# Substitutions in a minibinder against a RelE/ParE family toxin

The target was a bacterial type II toxin-antitoxin system RelE/ParE family toxin.

Target sequence: MPRTTIIFFRTADGEVPFLTWLDELRDTNDRAFTKCLYMVDLLRQFGHELRRPQADSLRDGVYELRTKVGRVNYRVLYGFVGKDVVLVSHGITKEKEVPDKEIDTAVARLALFEQNPKRHTAVDQQAEDKEE

Starting binder sequence: MNEEKLKYLEAKLDVAMDFYEEFKEEIKKNGGKFSKEDEKLMRKFMKLGNELLEEYREAKKEQ

In silico complex, binder last:
Amino acid sequence: MPRTTIIFFRTADGEVPFLTWLDELRDTNDRAFTKCLYMVDLLRQFGHELRRPQADSLRDGVYELRTKVGRVNYRVLYGFVGKDVVLVSHGITKEKEVPDKEIDTAVARLALFEQNPKRHTAVDQQAEDKEE
Amino acid sequence: MNEEKLKYLEAKLDVAMDFYEEFKEEIKKNGGKFSKEDEKLMRKFMKLGNELLEEYREAKKEQ
Repeated sequence: MPRTTIIFFRTADGEVPFLTWLDELRDTNDRAFTKCLYMVDLLRQFGHELRRPQADSLRDGVYELRTKVGRVNYRVLYGFVGKDVVLVSHGITKEKEVPDKEIDTAVARLALFEQNPKRHTAVDQQAEDKEE
Repeated sequence: MNEEKLKYLEAKLDVAMDFYEEFKEEIKKNGGKFSKEDEKLMRKFMKLGNELLEEYREAKKEQ
């Protein structure tokens, strides 16, 4: 049984930035797509137990998961929004450090979620975990 | 045999290897503390990696 519930942030428009980014990865780098999915699965299994060096704290309650394929770095920005509940803000494809603007976006998304969870919730792995 | 399954397992193993290397680097840097919590997490990841490797080997035999 998974330890942590994973929620993907949904914008007010109904967009799910993390899933959009994953779809792009599937088209451009299938290995990176699979690694990022597994990283989220590990976050589901370990939750708060994921610590440096596997999960770095950035600032203001935002954390990052890291992986790479070749010289390209992939980051998943997330934060805790409840007891054993994680909000995934979005993914980033970068060769260097995560820009402050991306961290600010994740911080804002955590705050938006806190204000109206139902409006900003996408169902975690609905395509995999729901009955079929 | 499912080639897609092998690719999936290889990507998972890559992640496990990355985590293992990150632990090794953290230990080398140390001055710092290696807490009981850190040791427990490392053991869990090592166990997970071994299970993935076993699963990969079994899948490879069926190829």

All structures and rankings below were computational predictions, not laboratory measurements.

(1) The first design changed F to T at position 19, in binder helix 1, where the ring had rested against target M39, L42 and Q54. It ranked about the same as the starting design, which remained the current lead. T19 only grazed target P53 and Q54, and binder E26 lost its salt bridge to target R52. These losses did not explain the unchanged rank.

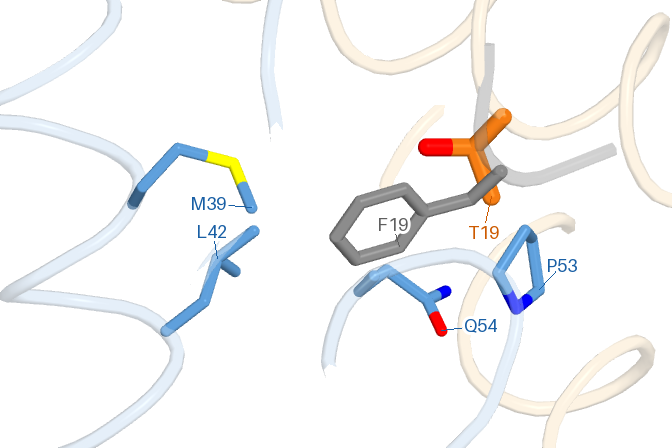
F to T at position 19 near target M39, L42, P53 and Q54, with the old side chain gray, the new one orange and target residues blue. The close-ups each come from a single predicted structure, whose polar contacts are dashed; the description keeps to bonds found in a majority of the models.

(2) This design combined D to L at position 14 with K to H at position 44, in helix 2. Binder D14 had formed salt bridges with target R31 and K35, while K44 had touched target F46 and paired with target E49. It ranked far worse, and the binder could not be placed reliably. Lost charge pairing was a plausible cause, although neither substitution was isolated.

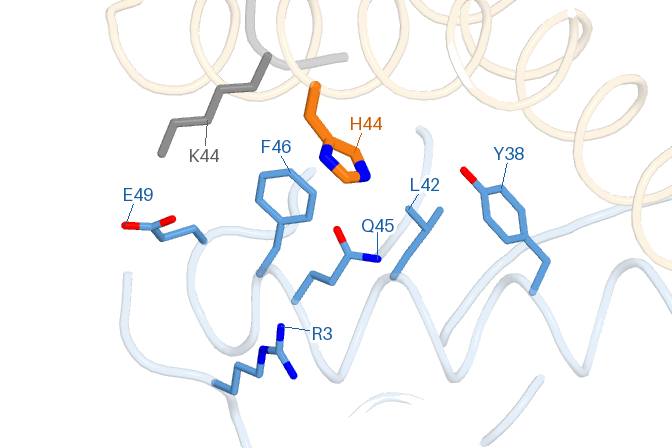
K to H at position 44, with target residues including Q45, F46 and E49.

(3) Y to H at position 8 and A to Y at position 11 altered helix 1 residues that lay against target T34. The design ranked far worse than the current lead and had no dependable binding geometry. Tyrosine may have been too large for the space alanine occupied, but H8 could also have contributed.

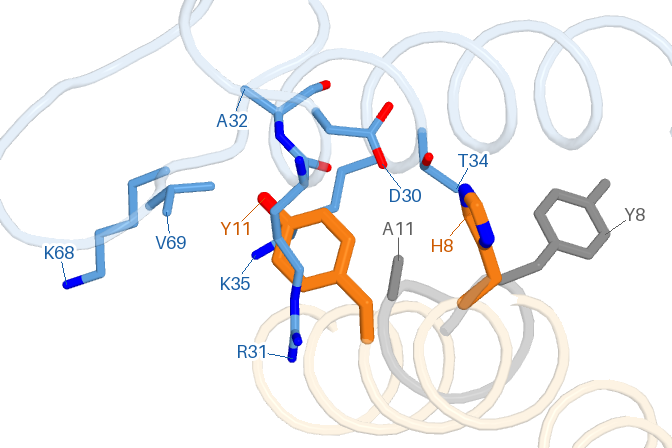
Y to H at position 8 and A to Y at position 11, overlaid on the earlier pose near target R31, T34 and K35.

(4) K to R at position 12 accompanied D to E at position 14. Binder K12 had contacted target Y38, and D14 had paired with target R31 and K35. The rank was essentially unchanged, and neither substitution was kept. E14 preserved the salt bridges, while R12 stayed on target Y38 and added a bridge to target D41. Conserving the charges apparently sufficed in this background.

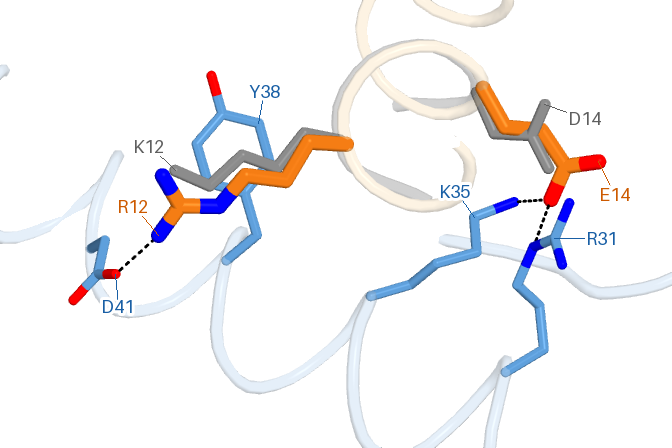
K to R at position 12 and D to E at position 14, with target R31, K35, Y38 and D41.

(5) The substitutions were E to Y at position 10, which had only brushed target R31, and D to Y at position 14, the partner of target R31 and K35. The result ranked far worse. No reliable complex emerged, perhaps because bulky, neutral rings suited this positively charged patch less well than acids did.

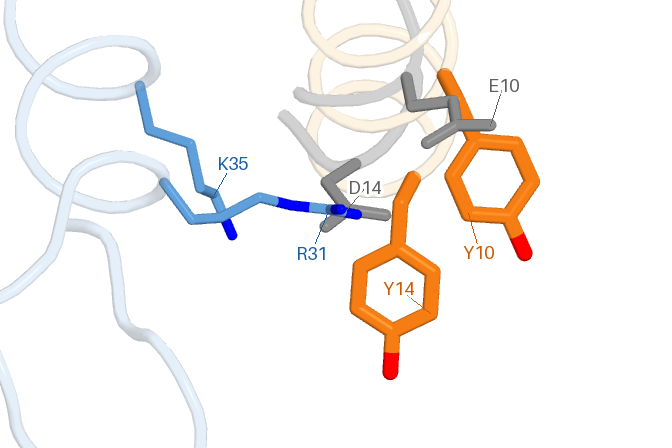
E to Y at position 10 and D to Y at position 14, superimposed on the earlier pose beside target R31 and K35.

(6) Y to M at position 8 replaced the ring on target T34, and D to K at position 14 reversed the charge facing target R31 and K35. This design ranked far worse, with its placement uncertain. Repulsion between K14 and those basic residues was a likely reason, though the effect of M8 could not be separated.

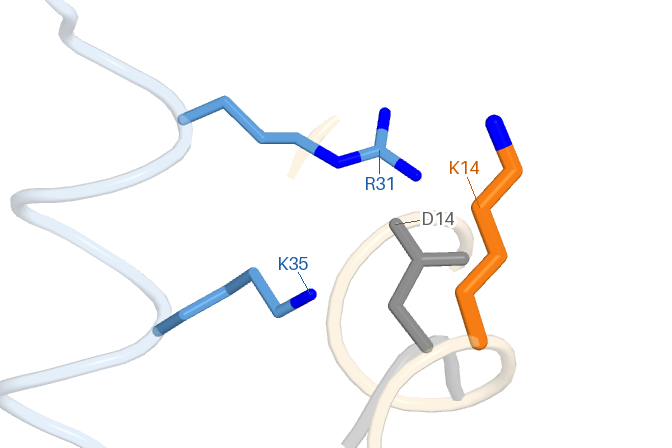
D to K at position 14, overlaid on the earlier pose near target R31 and K35.

(7) Farther along helix 1, E to I at position 22 was paired with F to R at position 23. Both original residues had touched target P53, and F23 also met target Q54. The design ranked about level with the current lead and was not retained. I22 scarcely reached the proline, whereas R23 kept the ring's contacts and hydrogen-bonded to target Q54. Arginine's long side chain may have stood in for the ring.

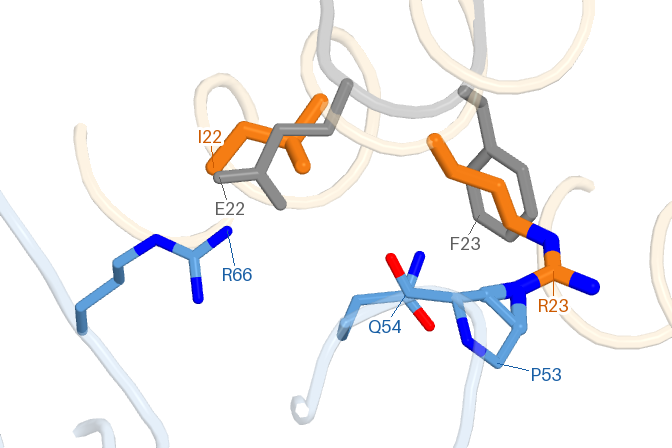
E to I at position 22 and F to R at position 23, with target P53, Q54 and R66.

(8) Helix 2 received K to R at position 44 and F to D at position 45. Binder K44 had contacted target F46 and E49, and F45 had rested on target F46, L50 and Q54. The rank hardly moved, so the current lead stood. Both new residues hydrogen-bonded to target Q54, and R44 also bonded to the backbone of target E49 while staying against target F46. These polar contacts may have offset the lost hydrophobic packing.

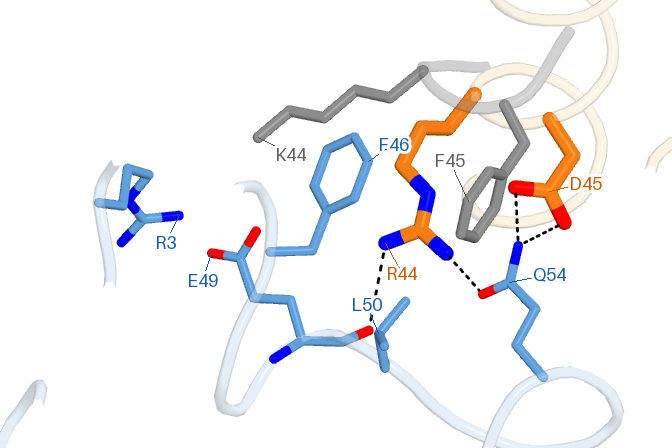
K to R at position 44 and F to D at position 45, near target F46, E49, L50 and Q54.

(9) A to V at position 16, a helix 1 site without consistent target contact, was combined with L to K at position 48, a helix 2 site against target F46. The design ranked better and became the current lead. V16 reached target Y38, and K48 hydrogen-bonded to target Q45. Binder A11 gained contact with target R31, while binder K7 and D18 lost their respective salt bridges to target D30 and K35. The added packing, the hydrogen bond or both may have produced the gain.

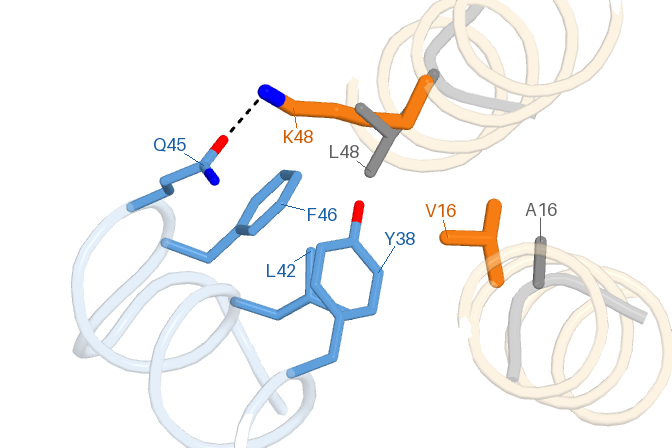
A to V at position 16 and L to K at position 48, with target Y38, L42, Q45 and F46.

(10) A to Q at position 11 changed a residue nestled against target R31 and T34. It ranked far worse than the current lead and gave no trustworthy arrangement of the chains. Together with design 3, this suggested that the helix approached the target too closely here to admit a large side chain.

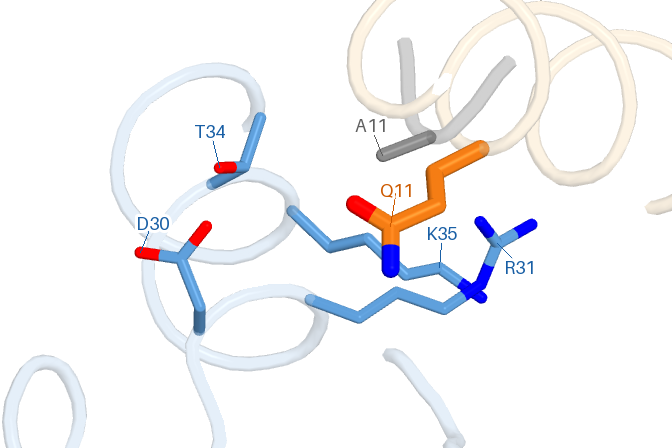
A to Q at position 11, laid over the earlier pose near target D30, R31, T34 and K35.

(11) E to K at position 22, which lay on target P53, came with E to D at position 37, a helix 2 site that skimmed target R51. The design ranked about the same and was set aside. K22 kept the proline contact and hydrogen-bonded to the backbone of target R66, and D37 formed a salt bridge and a backbone hydrogen bond with target R51. Repulsion between K22 and target R66 may have cancelled these gains.

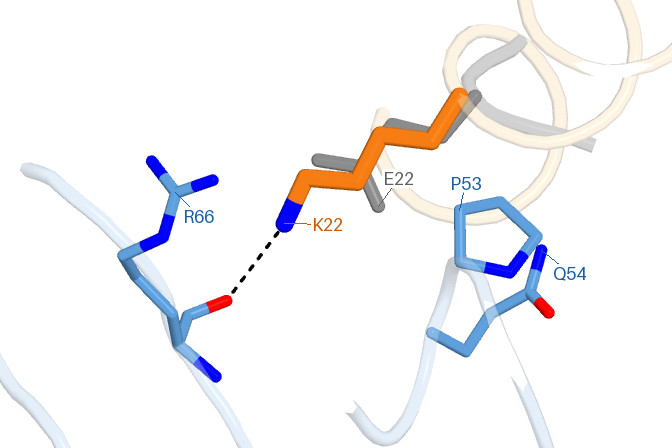
E to K at position 22, with target P53, Q54 and R66.

(12) D to W at position 14 and F to W at position 23 replaced the acid facing target R31 and K35 and the ring against target Q54. The pair ranked far worse, leaving the binder's position unresolved. Loss of the acid was the likelier cause, given designs 2, 5 and 6, although W23 was not tested alone.

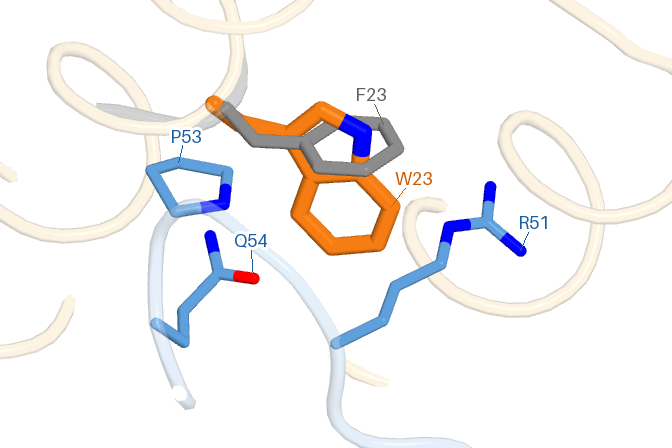
F to W at position 23, superimposed on the earlier pose near target R51, P53 and Q54.

(13) K to L at position 44 replaced the lysine that lay against target F46 and paired with target E49. This design ranked far better and became the current lead, carrying V16 and K48 with it. L44 gave up the salt bridge but kept the aromatic contact, which probably suited a nonpolar side chain better. Helix 1 contacts also shifted: binder D18 paired with target K35 and K68, F19 left target M39 and L42 for P53, and V16 left target Y38. Some of the benefit may have come from this rearrangement.

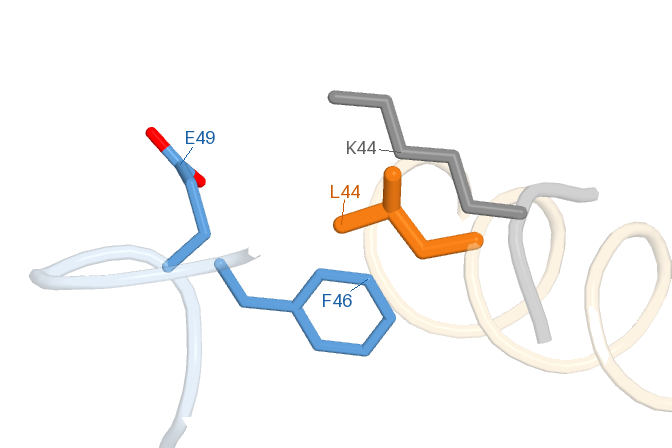
K to L at position 44, beside target F46 and E49.

(14) F to I at position 19, now against target P53 and Q54, was combined with E to L at position 55, a helix 2 site with no persistent target contact. The design ranked far worse and could not be positioned with confidence. Because only F19 had consistently met the target, its replacement was the more likely cause.

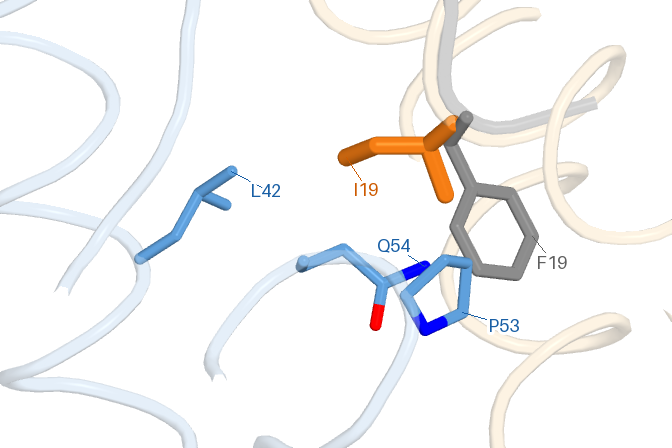
F to I at position 19, with target L42, P53 and Q54.

(15) F to I at position 19 was then made alone, again removing the ring from target P53 and Q54. It ranked far worse, with no reliable placement, so this substitution was enough for a large drop. Since threonine had been tolerated in design 1, either the shifted interface depended more on the ring or isoleucine fitted particularly poorly.

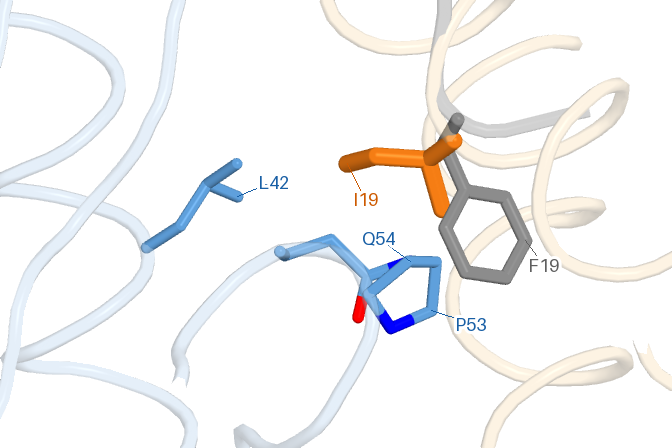
F to I at position 19, near target L42, P53 and Q54.

(16) D to E at position 14 was paired with F to I at position 19. Binder D14 had bridged to target R31 and leaned on target K35, while F19 had touched target P53 and Q54. The combination ranked far worse and yielded no convincing complex. I19 could account for this alone, leaving the effect of E14 unclear.

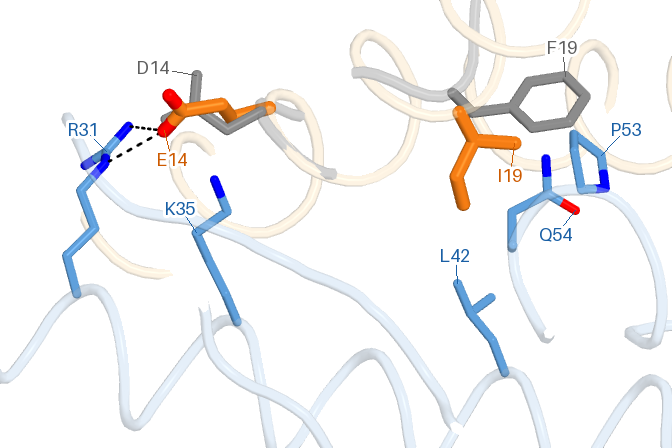
D to E at position 14 and F to I at position 19, with target R31, K35, L42, P53 and Q54.

(17) Y to E at position 8 and L to R at position 44 put charges at sites resting on target T34 and F46, respectively. The design ranked worse. E8 hardly reached the threonine, while R44 kept the ring contact, paired with target E49 and hydrogen-bonded to the backbone of target Q45. The helix 1 shifts of design 13 were reversed, consistent with a preference for leucine at position 44, although losing Y8 may also have mattered.

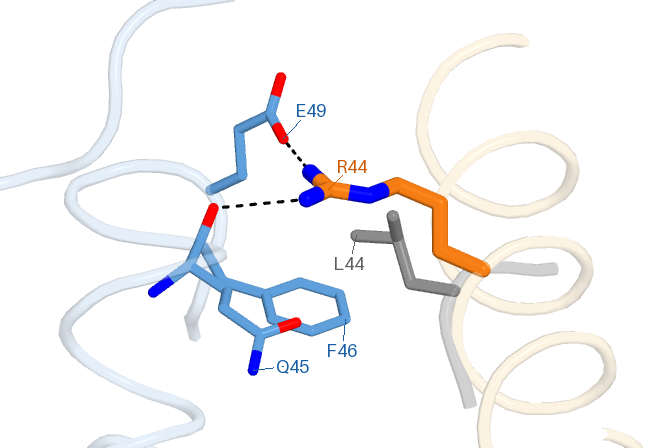
L to R at position 44, with target Q45, F46 and E49.

(18) K to A at position 7 shortened a helix 1 residue in marginal contact with target R31. The design ranked about the same, and the current lead was kept. A7 remained equally peripheral, suggesting that the lysine had contributed little.

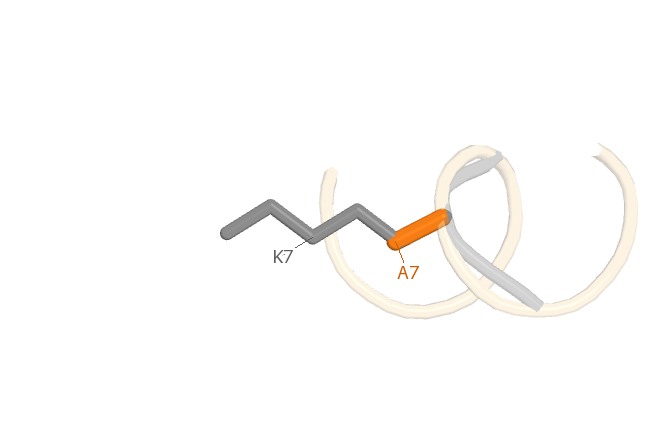
K to A at position 7, with no target residue near enough to be drawn.

(19) D to E at position 14, on its own, lengthened the acid that paired with target R31 and lay against target K35. It ranked far worse, even though E14 formed salt bridges with each. Binder D18 lost target K68, E26 lost target R52, V16 regained target Y38, and F19 returned from target P53 to M39 and L42. The longer side chain, tolerated alongside R12 in design 4, may have disturbed the arrangement that arose with L44.

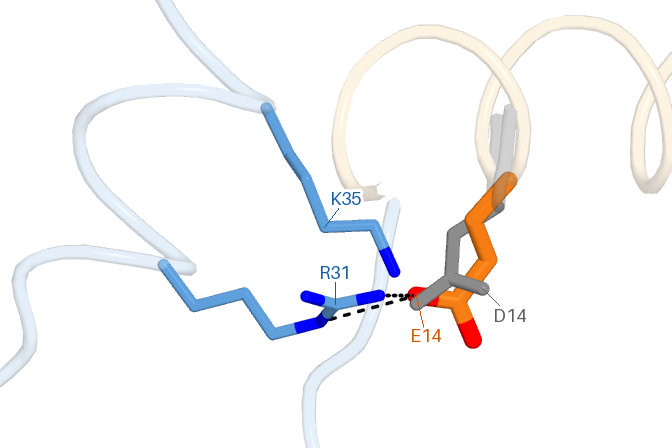
D to E at position 14, beside target R31 and K35.

Design 13 was the best overall and ranked far better than the start. It carried A to V at position 16, K to L at position 44 and L to K at position 48, and its interface was predicted with confidence.

Final binder sequence: MNEEKLKYLEAKLDVVMDFYEEFKEEIKKNGGKFSKEDEKLMRLFMKKGNELLEEYREAKKEQ

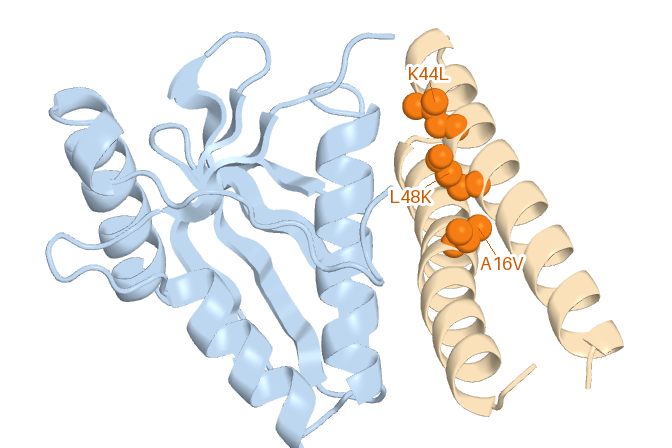
The whole final complex, with the target pale blue, the binder pale orange and side chains that differ from the start as orange spheres.

On helix 1, the predictions favored a small residue at position 11 against target R31 and T34, aspartate at position 14 beside target R31 and K35, and, in the final background, phenylalanine at position 19 against target P53 and Q54. Binder V15 lay among target K35, Y38 and M39, and D18 paired with target K35 and K68, but neither was varied. On helix 2, the clearest preference was for leucine at position 44 against target F46. Binder K48, hydrogen-bonded to target Q45, was favored together with V16, though their contributions were never separated. Binder positions 7, 12, 22, 23, 37 and 45 each tolerated at least one substitution, mostly in pairs, without benefit.

The predictions disfavored bulk at position 11 and every design lacking an acid at position 14. Once L44 was present, they also disfavored glutamate at position 14 and isoleucine at position 19. Extra salt bridges did not reliably improve the rank: the favored binder combined nonpolar contact at target F46 with an acid of suitable length at the target's basic patch.